The target is membrane-bound lytic murein transglycosylase B from Ruminobacter, or possibly one domain of it: MNRLSALILGTLIGTMGFGLQAEAAQNTHAHHHVQNHGNRAQNIKSKIPPKDDALLKKLAADAGGITHEELRSAYLQAEKKQSIIDAMNRPGEAKPWYKYRQIFIVPKRINEGRKFLKDNRAIFDRAASTYQVNPEIVAAIIGVETYYGANMGNYRVLDALYTLGFHYPKRAEYFSKEFANYVKLAKQQGWKHNEIKGSYAGAMGMGQFMPWSYMRWAVDFNNDGHKDLFHNKADAIGSVANYFHEHGWIYGAPVTAKVKVERPEKIESLLAGDTKPNTTVGELRKLGVTVPAVYENKVRCRLFKFQTEKGWDYYIGFHNFYVITRYNKSPLYAMAVYDLSQEIIKKPAAENSHHKKPAHGKPVSHSHKK

The starting design is a 66-residue minibinder: MSLYELASSAQSIEELIEAVKKFIEENGGTLTEEILEEFVDIFEIREGPKANSILNGSFDDDEEQQ

Backbone model:
Amino acid sequence: MNRLSALILGTLIGTMGFGLQAEAAQNTHAHHHVQNHGNRAQNIKSKIPPKDDALLKKLAADAGGITHEELRSAYLQAEKKQSIIDAMNRPGEAKPWYKYRQIFIVPKRINEGRKFLKDNRAIFDRAASTYQVNPEIVAAIIGVETYYGANMGNYRVLDALYTLGFHYPKRAEYFSKEFANYVKLAKQQGWKHNEIKGSYAGAMGMGQFMPWSYMRWAVDFNNDGHKDLFHNKADAIGSVANYFHEHGWIYGAPVTAKVKVERPEKIESLLAGDTKPNTTVGELRKLGVTVPAVYENKVRCRLFKFQTEKGWDYYIGFHNFYVITRYNKSPLYAMAVYDLSQEIIKKPAAENSHHKKPAHGKPVSHSHKK
Amino acid sequence: MSLYELASSAQSIEELIEAVKKFIEENGGTLTEEILEEFVDIFEIREGPKANSILNGSFDDDEEQQ
């Protein structure tokens, strides 16, 4: 049982007098605990191991605009958090699509997304005209990442990047670079190193930008002299839109389409690898894939399969689906973003007399809605 | 409310605990280890989509840092 499960169970036992029934013959501790594993290791807060100090020197030189001593100071302020390591070791993408989808595509997230678009219409319209990105995709990103800013994470970004960059071998090179980028970003923003909260991976703000992405792609969209992705909706919306623009989003182009595969054995080799288009609609038709007739044979795409309760659904991703995967490489994530975007712009079955039509007409794609 | 609606709507550990309490009350006081772990899995997945992307493969921003 992981630490968060044990904490919840301990709280339920202590506050409800709860007796577990049925199969709950579990030997959990009477005390819940959230603690930092690895307390047996040397505490390095007063010293920097020579290998880490050499790496900090290299990182300062590579990043530019920060000194080795500034990185040492940030390193000494940071705390290793075992909870971050434990969270990173959970197989979050191990879930089948039909369970993964249910995490994000829920009535409350849909309704709050419709409200988010409505309440910020002027910002979304200006972002669409500036960056040529469909408003519903930008809103869906922010909805999936942070519930429209309601949950931007509670980890100290300094501690997350320290923990993952210096105490977690998987992708340590990436995270140690992002630690240096964070210190540089904090200097540019006037932040104290330990005051910024984000995800356990060090992602920040309404759009969950990593430090490099924040420095590279964030924009001051309301021209107030600041790039504030935490509290400024104009900056958050503009920055996500700029990210999609700079990664090649094509306004009004299709994202994905459901297809039927008659011969799964014929297409198996097309499913492996990354998310970049690797074939055409015409080639898939030759392999027994039924693609909606509106899509011409020359159209570039990639075939994906998504696990359902009873089997598999197949979809083709077009160029814009690939653009979503630049934000997060998971096809599950990209499909959840797309599905949420379509639910957000779909008229609710209930009252809609107060809705205004969008300023831009949007193509109605063939939906994979369930 | 379904398990997924309850878990995915929680915005803090405290709210997650209240979501689990509500599930127990609506389902006859039954909680299994599997159900509790599903609540936690959903909550943690929602907290870290970027982390999952980084672990599962190359991240395009790595290439931009070059």
């Amino acid at each position: 049982m992981n630490r968060l499960s044990a904490l919840i169970l301990g709280t339920l036992i202590g506050t409800m007098g709860f007796g577990l029934q049925a199969e709950a013959a579990q030997n959990t501790h009477a005390h819940h605990h959230v603690q930092n594993h690895g307390n047996r290791a040397q505490n390095i807060k007063s010293k920097i191991p020579p290998k880490d100090d050499a790496l900090l020197k290299k990182l300062a030189a590579d990043a530019g605009g920060i000194t080795h001593e500034e990185l040492r100071s940030a390193y000494l302020q940071a705390e290793k958090k075992q909870s971050i390591i434990d969270a990173m070791n959970r197989p979050g993408e191990a879930k089948p699509w039909y369970k993964y989808r249910q995490i994000f595509i829920v009535p409350k997230r849909i309704n709050e997304g419709r409200k988010f678009l409505k309440d910020n219409r002027a910002i979304f319209d200006r972002a669409a005209s500036t960056y040529q990105v469909n408003p519903e995709i930008v809103a869906a990103i922010i909805g999936v990442e942070t519930y429209y800013g309601a949950n931007m994470g509670n980890y100290r970004v300094l501690d997350a990047l320290y923990t993952l960059g210096f105490h977690y071998p998987k992708r340590a090179e990436y995270f140690s670079k992002e630690f240096a980028n964070y210190v540089k970003l904090a200097k540019q923003q006037g932040w104290k190193h330990n005051e910024i909260k984000g995800s356990y991976a060090g992602a920040m703000g309404m759009g969950q930008f990593m430090p490099w992405s924040y420095m590279r792609w964030a924009v001051d969209f309301n021209n107030d002299g600041h790039k504030d992705l935490f509290h400024n909706k104009a900056d958050a919306i503009g920055s996500v839109a700029n990210y999609f623009h700079e990664h090649g989003w094509i306004y009004g182009a299709p994202v994905t389409a459901k297809v039927k595969v008659e011969r799964p054995e014929k297409i198996e080799s097309l499913l492996a690898g990354d998310t970049k288009p690797n074939t055409t609609v015409g080639e898939l038709r030759k392999l027994g894939v039924t693609v909606p007739a509106v899509y011409e044979n020359k159209v570039r795409c990639r075939l994906f399969k998504f696990q359902t309760e009873k089997g598999w659904d197949y979809y083709i991703g077009f160029h814009n689906f690939y653009v979503i995967t630049r934000y997060n490489k998971s096809p599950l994530y990209a499909m959840a973003v797309y599905d949420l975007s379509q639910e957000i712009i779909k008229k609710p079955a209930a009252e809609n007399s107060h809705h205004k039509k969008p300023a831009h007409g949007k193509p109605v794609s063939h939906s994979h809605k369930k | 409310m379904s398990l997924y609606e309850l878990a995915s709507s929680a915005q803090s550990i405290e709210e997650l605990i209240e979501a689990v309490k509500k599930f127990i009350e609506e389902n006859g006081g039954t909680l299994t280890e599997e159900i509790l772990e599903e609540f936690v899995d959903i909550f943690e997945i929602r907290e870290g989509p970027k982390a999952n992307s980084i672990l599962n493969g190359s991240f395009d921003d790595d290439e931009e840092q070059q």

This binder is largely helical, and it has no reliably predicted way of sitting on the target. All structures and binding outcomes here come from computed models of the complex, and none is measured. Each mutant adds one swap to the running best, which at first is the starting design.

Q: I to Y at position 24: good idea or bad idea for binding?

A: A bad idea, by prediction, since modelled binding drops. Position 24 lies in the binder's second helix, where the swap replaces a branched hydrocarbon with a larger aromatic ring bearing a hydroxyl. Neither version settles convincingly on the target, so no contact explains the decline. The ring may be awkward to fit where isoleucine sits. I24 stays.

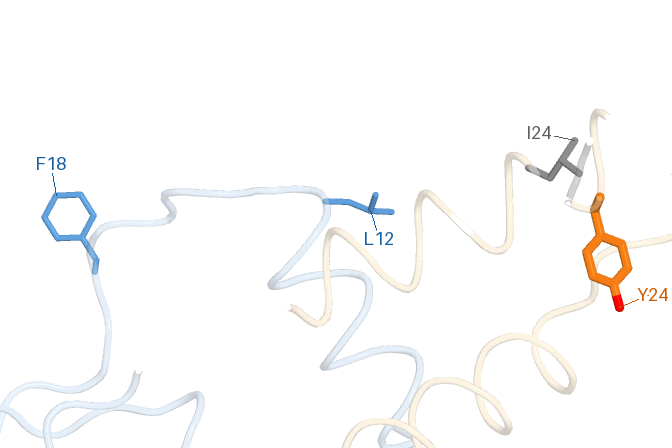
I to Y at position 24 with target L12 and F18, showing the old side chain in gray, the new one in orange and target residues in blue. In every panel, a dashed line is a polar contact in that particular model; the description keeps to bonds found in a majority of the models.

Q: Should E to L at position 47 be considered a gain-of-binding variant?

A: No, predicted binding is neutral. This swap in the third helix removes a negative charge and offers a hydrophobic side chain instead. That could help beside a nonpolar patch, but the binder's placement remains uncertain and no partner can be assigned to either residue. The running best keeps E47.

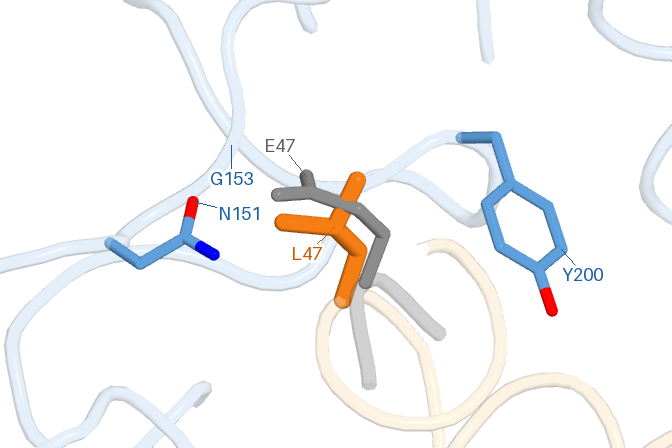
E to L at position 47, shown with target N151, G153 and Y200.

Q: Is binding gained or reduced with V to R at position 20?

A: Reduced, according to the model. A small nonpolar residue in the second helix becomes long and positively charged. Arginine is costly to bury without a polar partner, which is one possible reason, though there is no dependable pose in which to check it. V20 is retained.

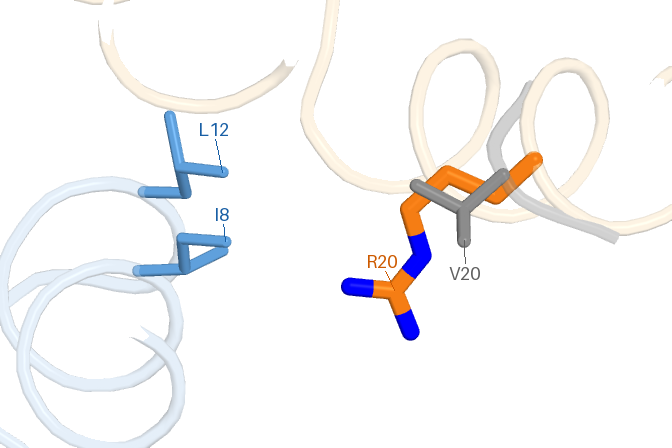
V to R at position 20, shown with target I8 and L12.

Q: Would the mutant with L to Y at position 31 outcompete the running best for the target?

A: No, it is predicted to lose. L31 is in the loop between the binder's second and third helices. Tyrosine is bulkier and more polar, and might disturb how that loop tucks in. With both placements uncertain, this is only a guess from general chemistry. The swap is dropped.

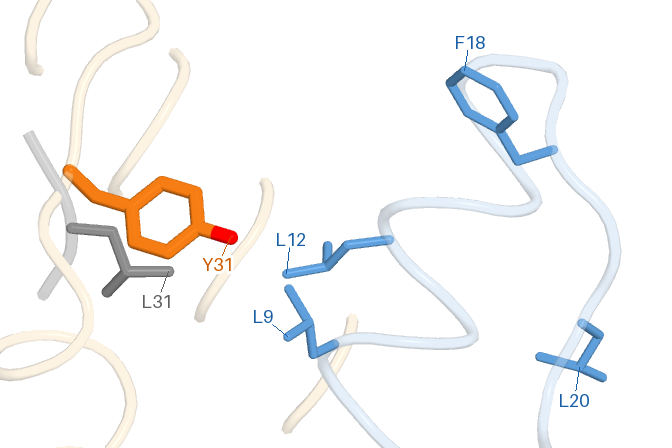
L to Y at position 31, shown with target L9, L12, F18 and L20.

Q: If we introduce Q to E at position 65, should we expect the binder to improve?

A: No, expect no meaningful change. The swap keeps the side chain's shape but adds a negative charge to the fourth helix, near an already acidic end of the binder. The model still finds no clear docking position, so there is no evidence that the charge meets a partner. Q65 remains.

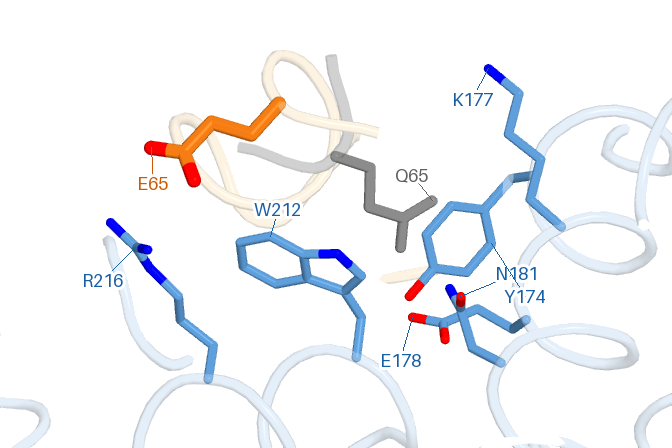
Q to E at position 65, shown with target Y174, K177, E178, N181, W212 and R216.

Q: E to S at position 33: keep or toss, binding-wise?

A: Either, as computed binding is unaffected. Near the start of the third helix, a long acidic side chain gives way to a short neutral one. The binder is no more firmly placed than before, and with nothing gained the running best keeps its glutamate.

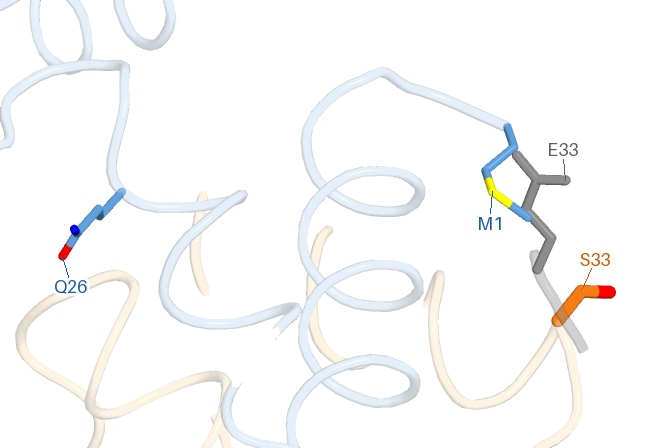
E to S at position 33, shown with target M1 and Q26.

Q: Is L to S at position 55 a good idea or a bad idea for binding?

A: A bad idea, with binding predicted to fall. Serine removes most of a hydrophobic side chain from the far end of the third helix, and it is also a poorer helix former than leucine. Either effect could matter, but neither design has a pose reliable enough to tell. L55 stays.

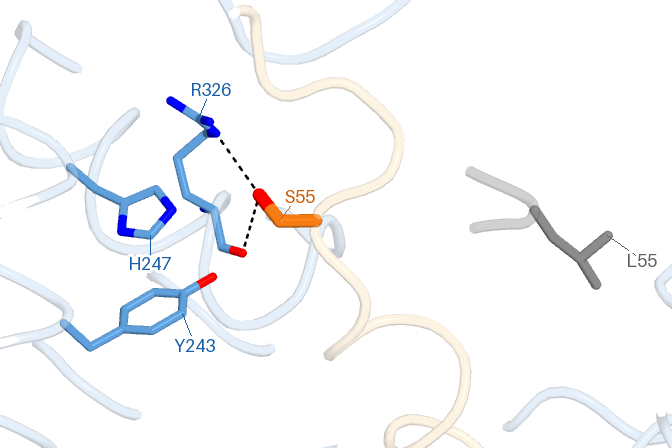
L to S at position 55 with target Y243, H247 and R326, the old binder laid onto the new pose.

Q: Does Q to E at position 66 count as a gain-of-binding variant?

A: No, it is neutral in the prediction. This is the binder's last residue, just beyond the fourth helix. Chain ends are often mobile and exposed to water, so an extra charge there may matter little. The pose stays unresolved, and the starting design is still the running best.

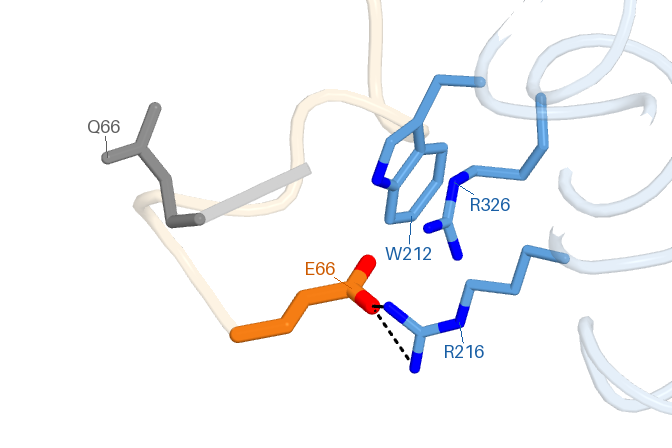
Q to E at position 66 with target W212, R216 and R326, the old binder laid onto the new pose.

Q: With Q to L at position 11, is binding gained or reduced?

A: Gained, the model predicts. Position 11 sits in the loop between the first two helices. With glutamine there, the binder has no trustworthy pose. With leucine it has one, and L11 rests against target Y147. A nonpolar side chain can cover an aromatic ring without burying an amide that needs hydrogen bonds, so this contact plausibly helps anchor the binder. The mutant becomes the running best.

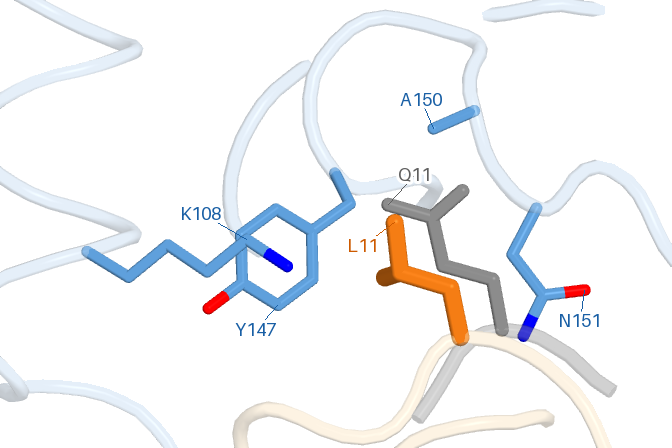
Q to L at position 11, shown with target K108, Y147, A150 and N151.

Q: Would Q to N at position 65 let the binder outcompete the running best?

A: Plausibly not, since they look evenly matched in the model. Binder Q65 has no consistent contact with the target, whereas the shorter asparagine lies against target W212. Elsewhere, binder E37 gains a hydrogen bond to target N2, while binder L55 loses its packing against target Y168. These changes may offset one another. The swap is not carried forward.

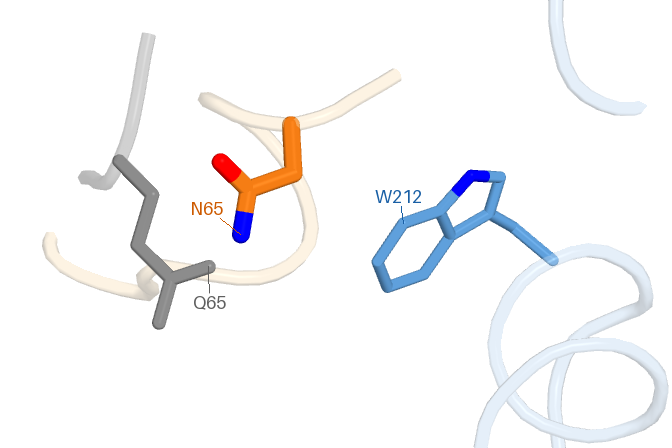
Q to N at position 65 with target W212, the old binder laid onto the new pose.

Q: If we introduce S to A at position 9, should we expect an improvement?

A: No, expect about the same binding. S9, in the binder's first helix, only grazes target K108, and alanine does likewise. Losing the hydroxyl has no apparent cost, which suggests that it contributes little, and alanine is too short to reach anything new. The running best is unchanged.

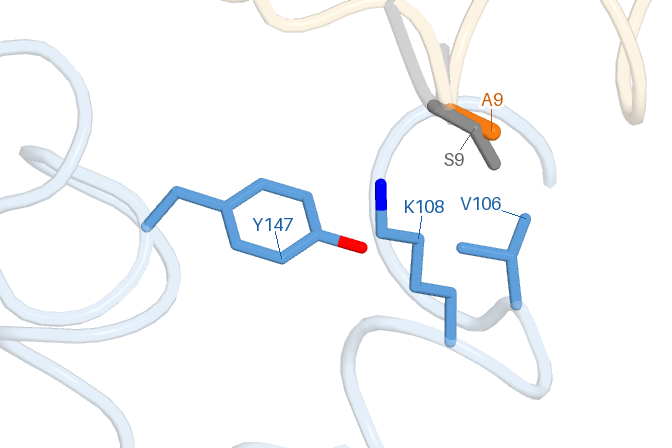
S to A at position 9, shown with target V106, K108 and Y147.

Q: S to N at position 9: keep or toss for binding?

A: Keep, because predicted binding improves. Where serine only brushes target K108, asparagine packs against it and forms a hydrogen bond to target Y147. Serine and alanine perform alike, so the likely advantage is a polar group with enough reach to meet the tyrosine.

The neighboring binder residue S8 also changes its contacts. It gives up packing against target I103 for a hydrogen bond to that residue's backbone, and it gains packing against target V106 and a hydrogen bond to target R109. Some of the benefit may come from this adjustment. N9 joins L11 in the running best.

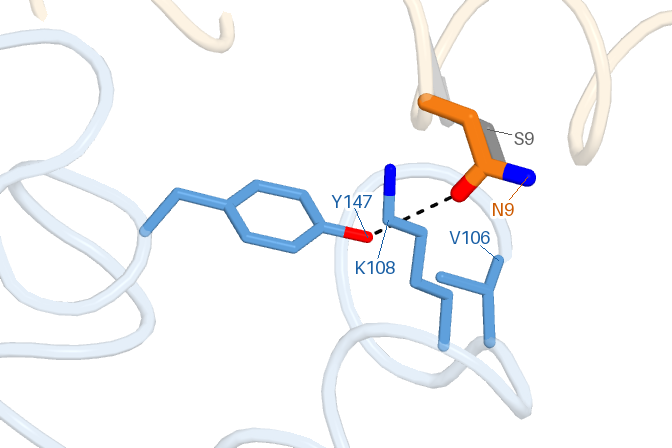
S to N at position 9, shown with target V106, K108 and Y147.

Q: How about E to Q at position 47: good idea or bad idea?

A: Neither, really, as modelled binding holds steady. Binder E47 forms a hydrogen bond to target N151. Glutamine loses that bond and makes only glancing contact with target N151, S199 and Y200, while binder R46 stops packing against target F104. The contacts alone do not explain why these losses cost so little. Together with the earlier leucine mutant, the result suggests that the charge here is not critical. E47 stays.

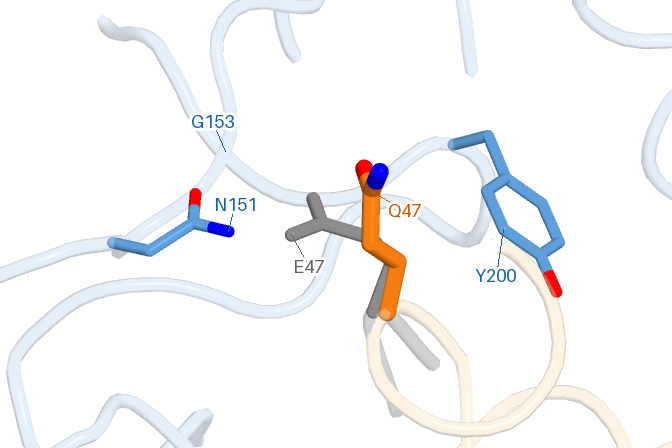
E to Q at position 47, shown with target N151, G153 and Y200.

Q: Should P to M at position 49 be considered a gain-of-binding variant?

A: Yes, and the predicted gain is large. Binder P49, in the third helix, packs against target Y333 and makes a backbone hydrogen bond to target N328. Methionine preserves both and also reaches target F104 and V144. Its long, flexible, nonpolar side chain appears to fill a hydrophobic pocket that the compact proline ring cannot. Removing proline may also ease the local helix geometry.

Other contacts shift too. Binder I45 now packs against target Y100, binder K50 meets target A201, and binder E44 forms a hydrogen bond to target N2. Binder E37 loses a hydrogen bond to target S5, and both E37 and binder D41 lose salt bridges to target R90. The new contacts seem to more than repay these losses. M49 is carried forward into the running best.

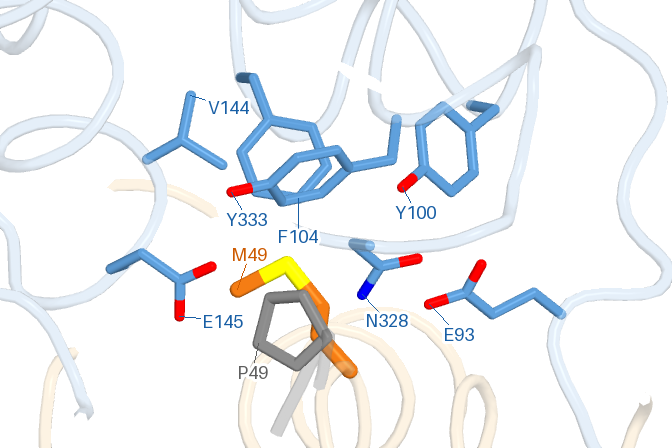
P to M at position 49, shown with target E93, Y100, F104, V144, E145, N328 and Y333.

Q: Is binding gained or reduced with E to Q at position 64?

A: Neither, for it is essentially unchanged in the prediction. Binder E64, in the fourth helix, lightly touches target W212 and R326. The neutral glutamine packs more fully against W212, but this brings no clear benefit. As with asparagine at position 65, added contact between the binder's tail and this tryptophan seems to count for little. E64 is retained.

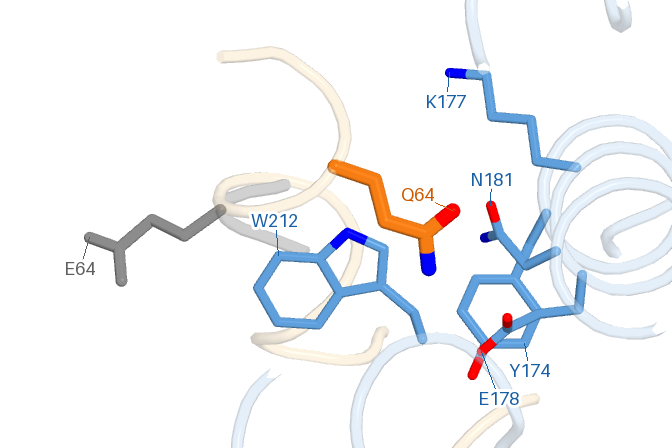
E to Q at position 64 with target Y174, K177, E178, N181 and W212, the old binder laid onto the new pose.

Q: Would the mutant with E to T at position 33 outcompete the running best?

A: Plausibly not, as the computed outcome is a tie. Binder E33 just skims target M1, and threonine skims target M1 and A22. Neither forms a substantial contact. Serine is also neutral here, so this position probably lies at the rim of the interface, where size and charge matter little. The swap is left out.

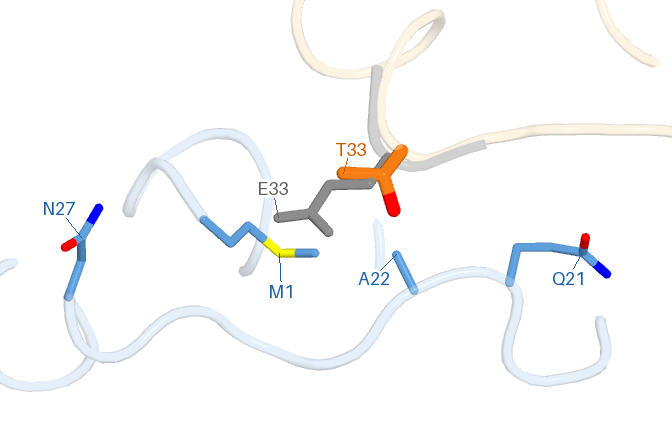
E to T at position 33, shown with target M1, Q21, A22 and N27.

The overall best design combines Q to L at position 11, S to N at position 9 and P to M at position 49. It has a confidently modelled interface and is predicted to bind far better than the starting design.

Its sequence is: MSLYELASNALSIEELIEAVKKFIEENGGTLTEEILEEFVDIFEIREGMKANSILNGSFDDDEEQQ

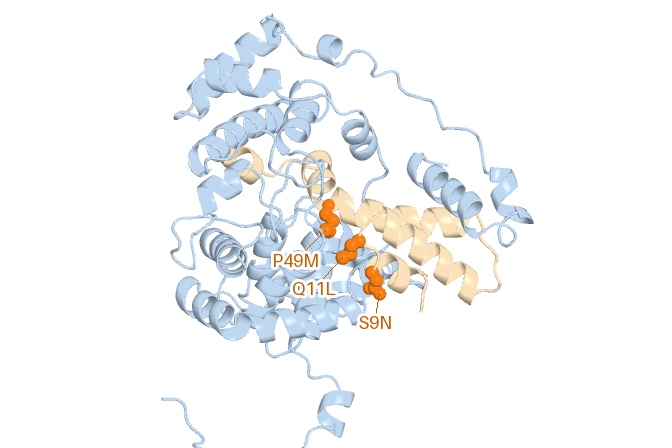
The whole final complex, with the target in pale blue, the binder in pale orange and the side chains that differ from the start as orange spheres.

For this target, the predictions favor hydrophobic anchors supported by well-placed polar groups. Binder position 49 is best served by a long, flexible, nonpolar side chain that reaches target F104, V144 and Y333. Position 11 favors a nonpolar residue against target Y147 and A150. Position 9 favors a polar side chain long enough to bond with Y147, next to binder S8 and its hydrogen bonds to the target's I103 backbone and R109.

In the final model, binder V20 and I24 lie against a nonpolar stretch of the target comprising L12, M16 and L20, and binder L55 packs against target M88 and K170. Binder I45 and I54 add packing around target Y100 and Y174, respectively. Acidic binder residues supply salt bridges: E38 and D41 to target K95, E44 to target R90, and D62 to target R171. These isoleucines and salt bridges are not tested by direct swaps.

The predictions argue against arginine at binder position 20, tyrosine at 24 or 31, and serine at 55, although those swaps are judged without a reliable pose. The swaps tried at 33, 47 and 64 to 66 offer no predicted gain. The models favor keeping the existing hydrophobic residues and extending side chains where they can fill a nonpolar pocket or reach a specific hydrogen-bonding partner.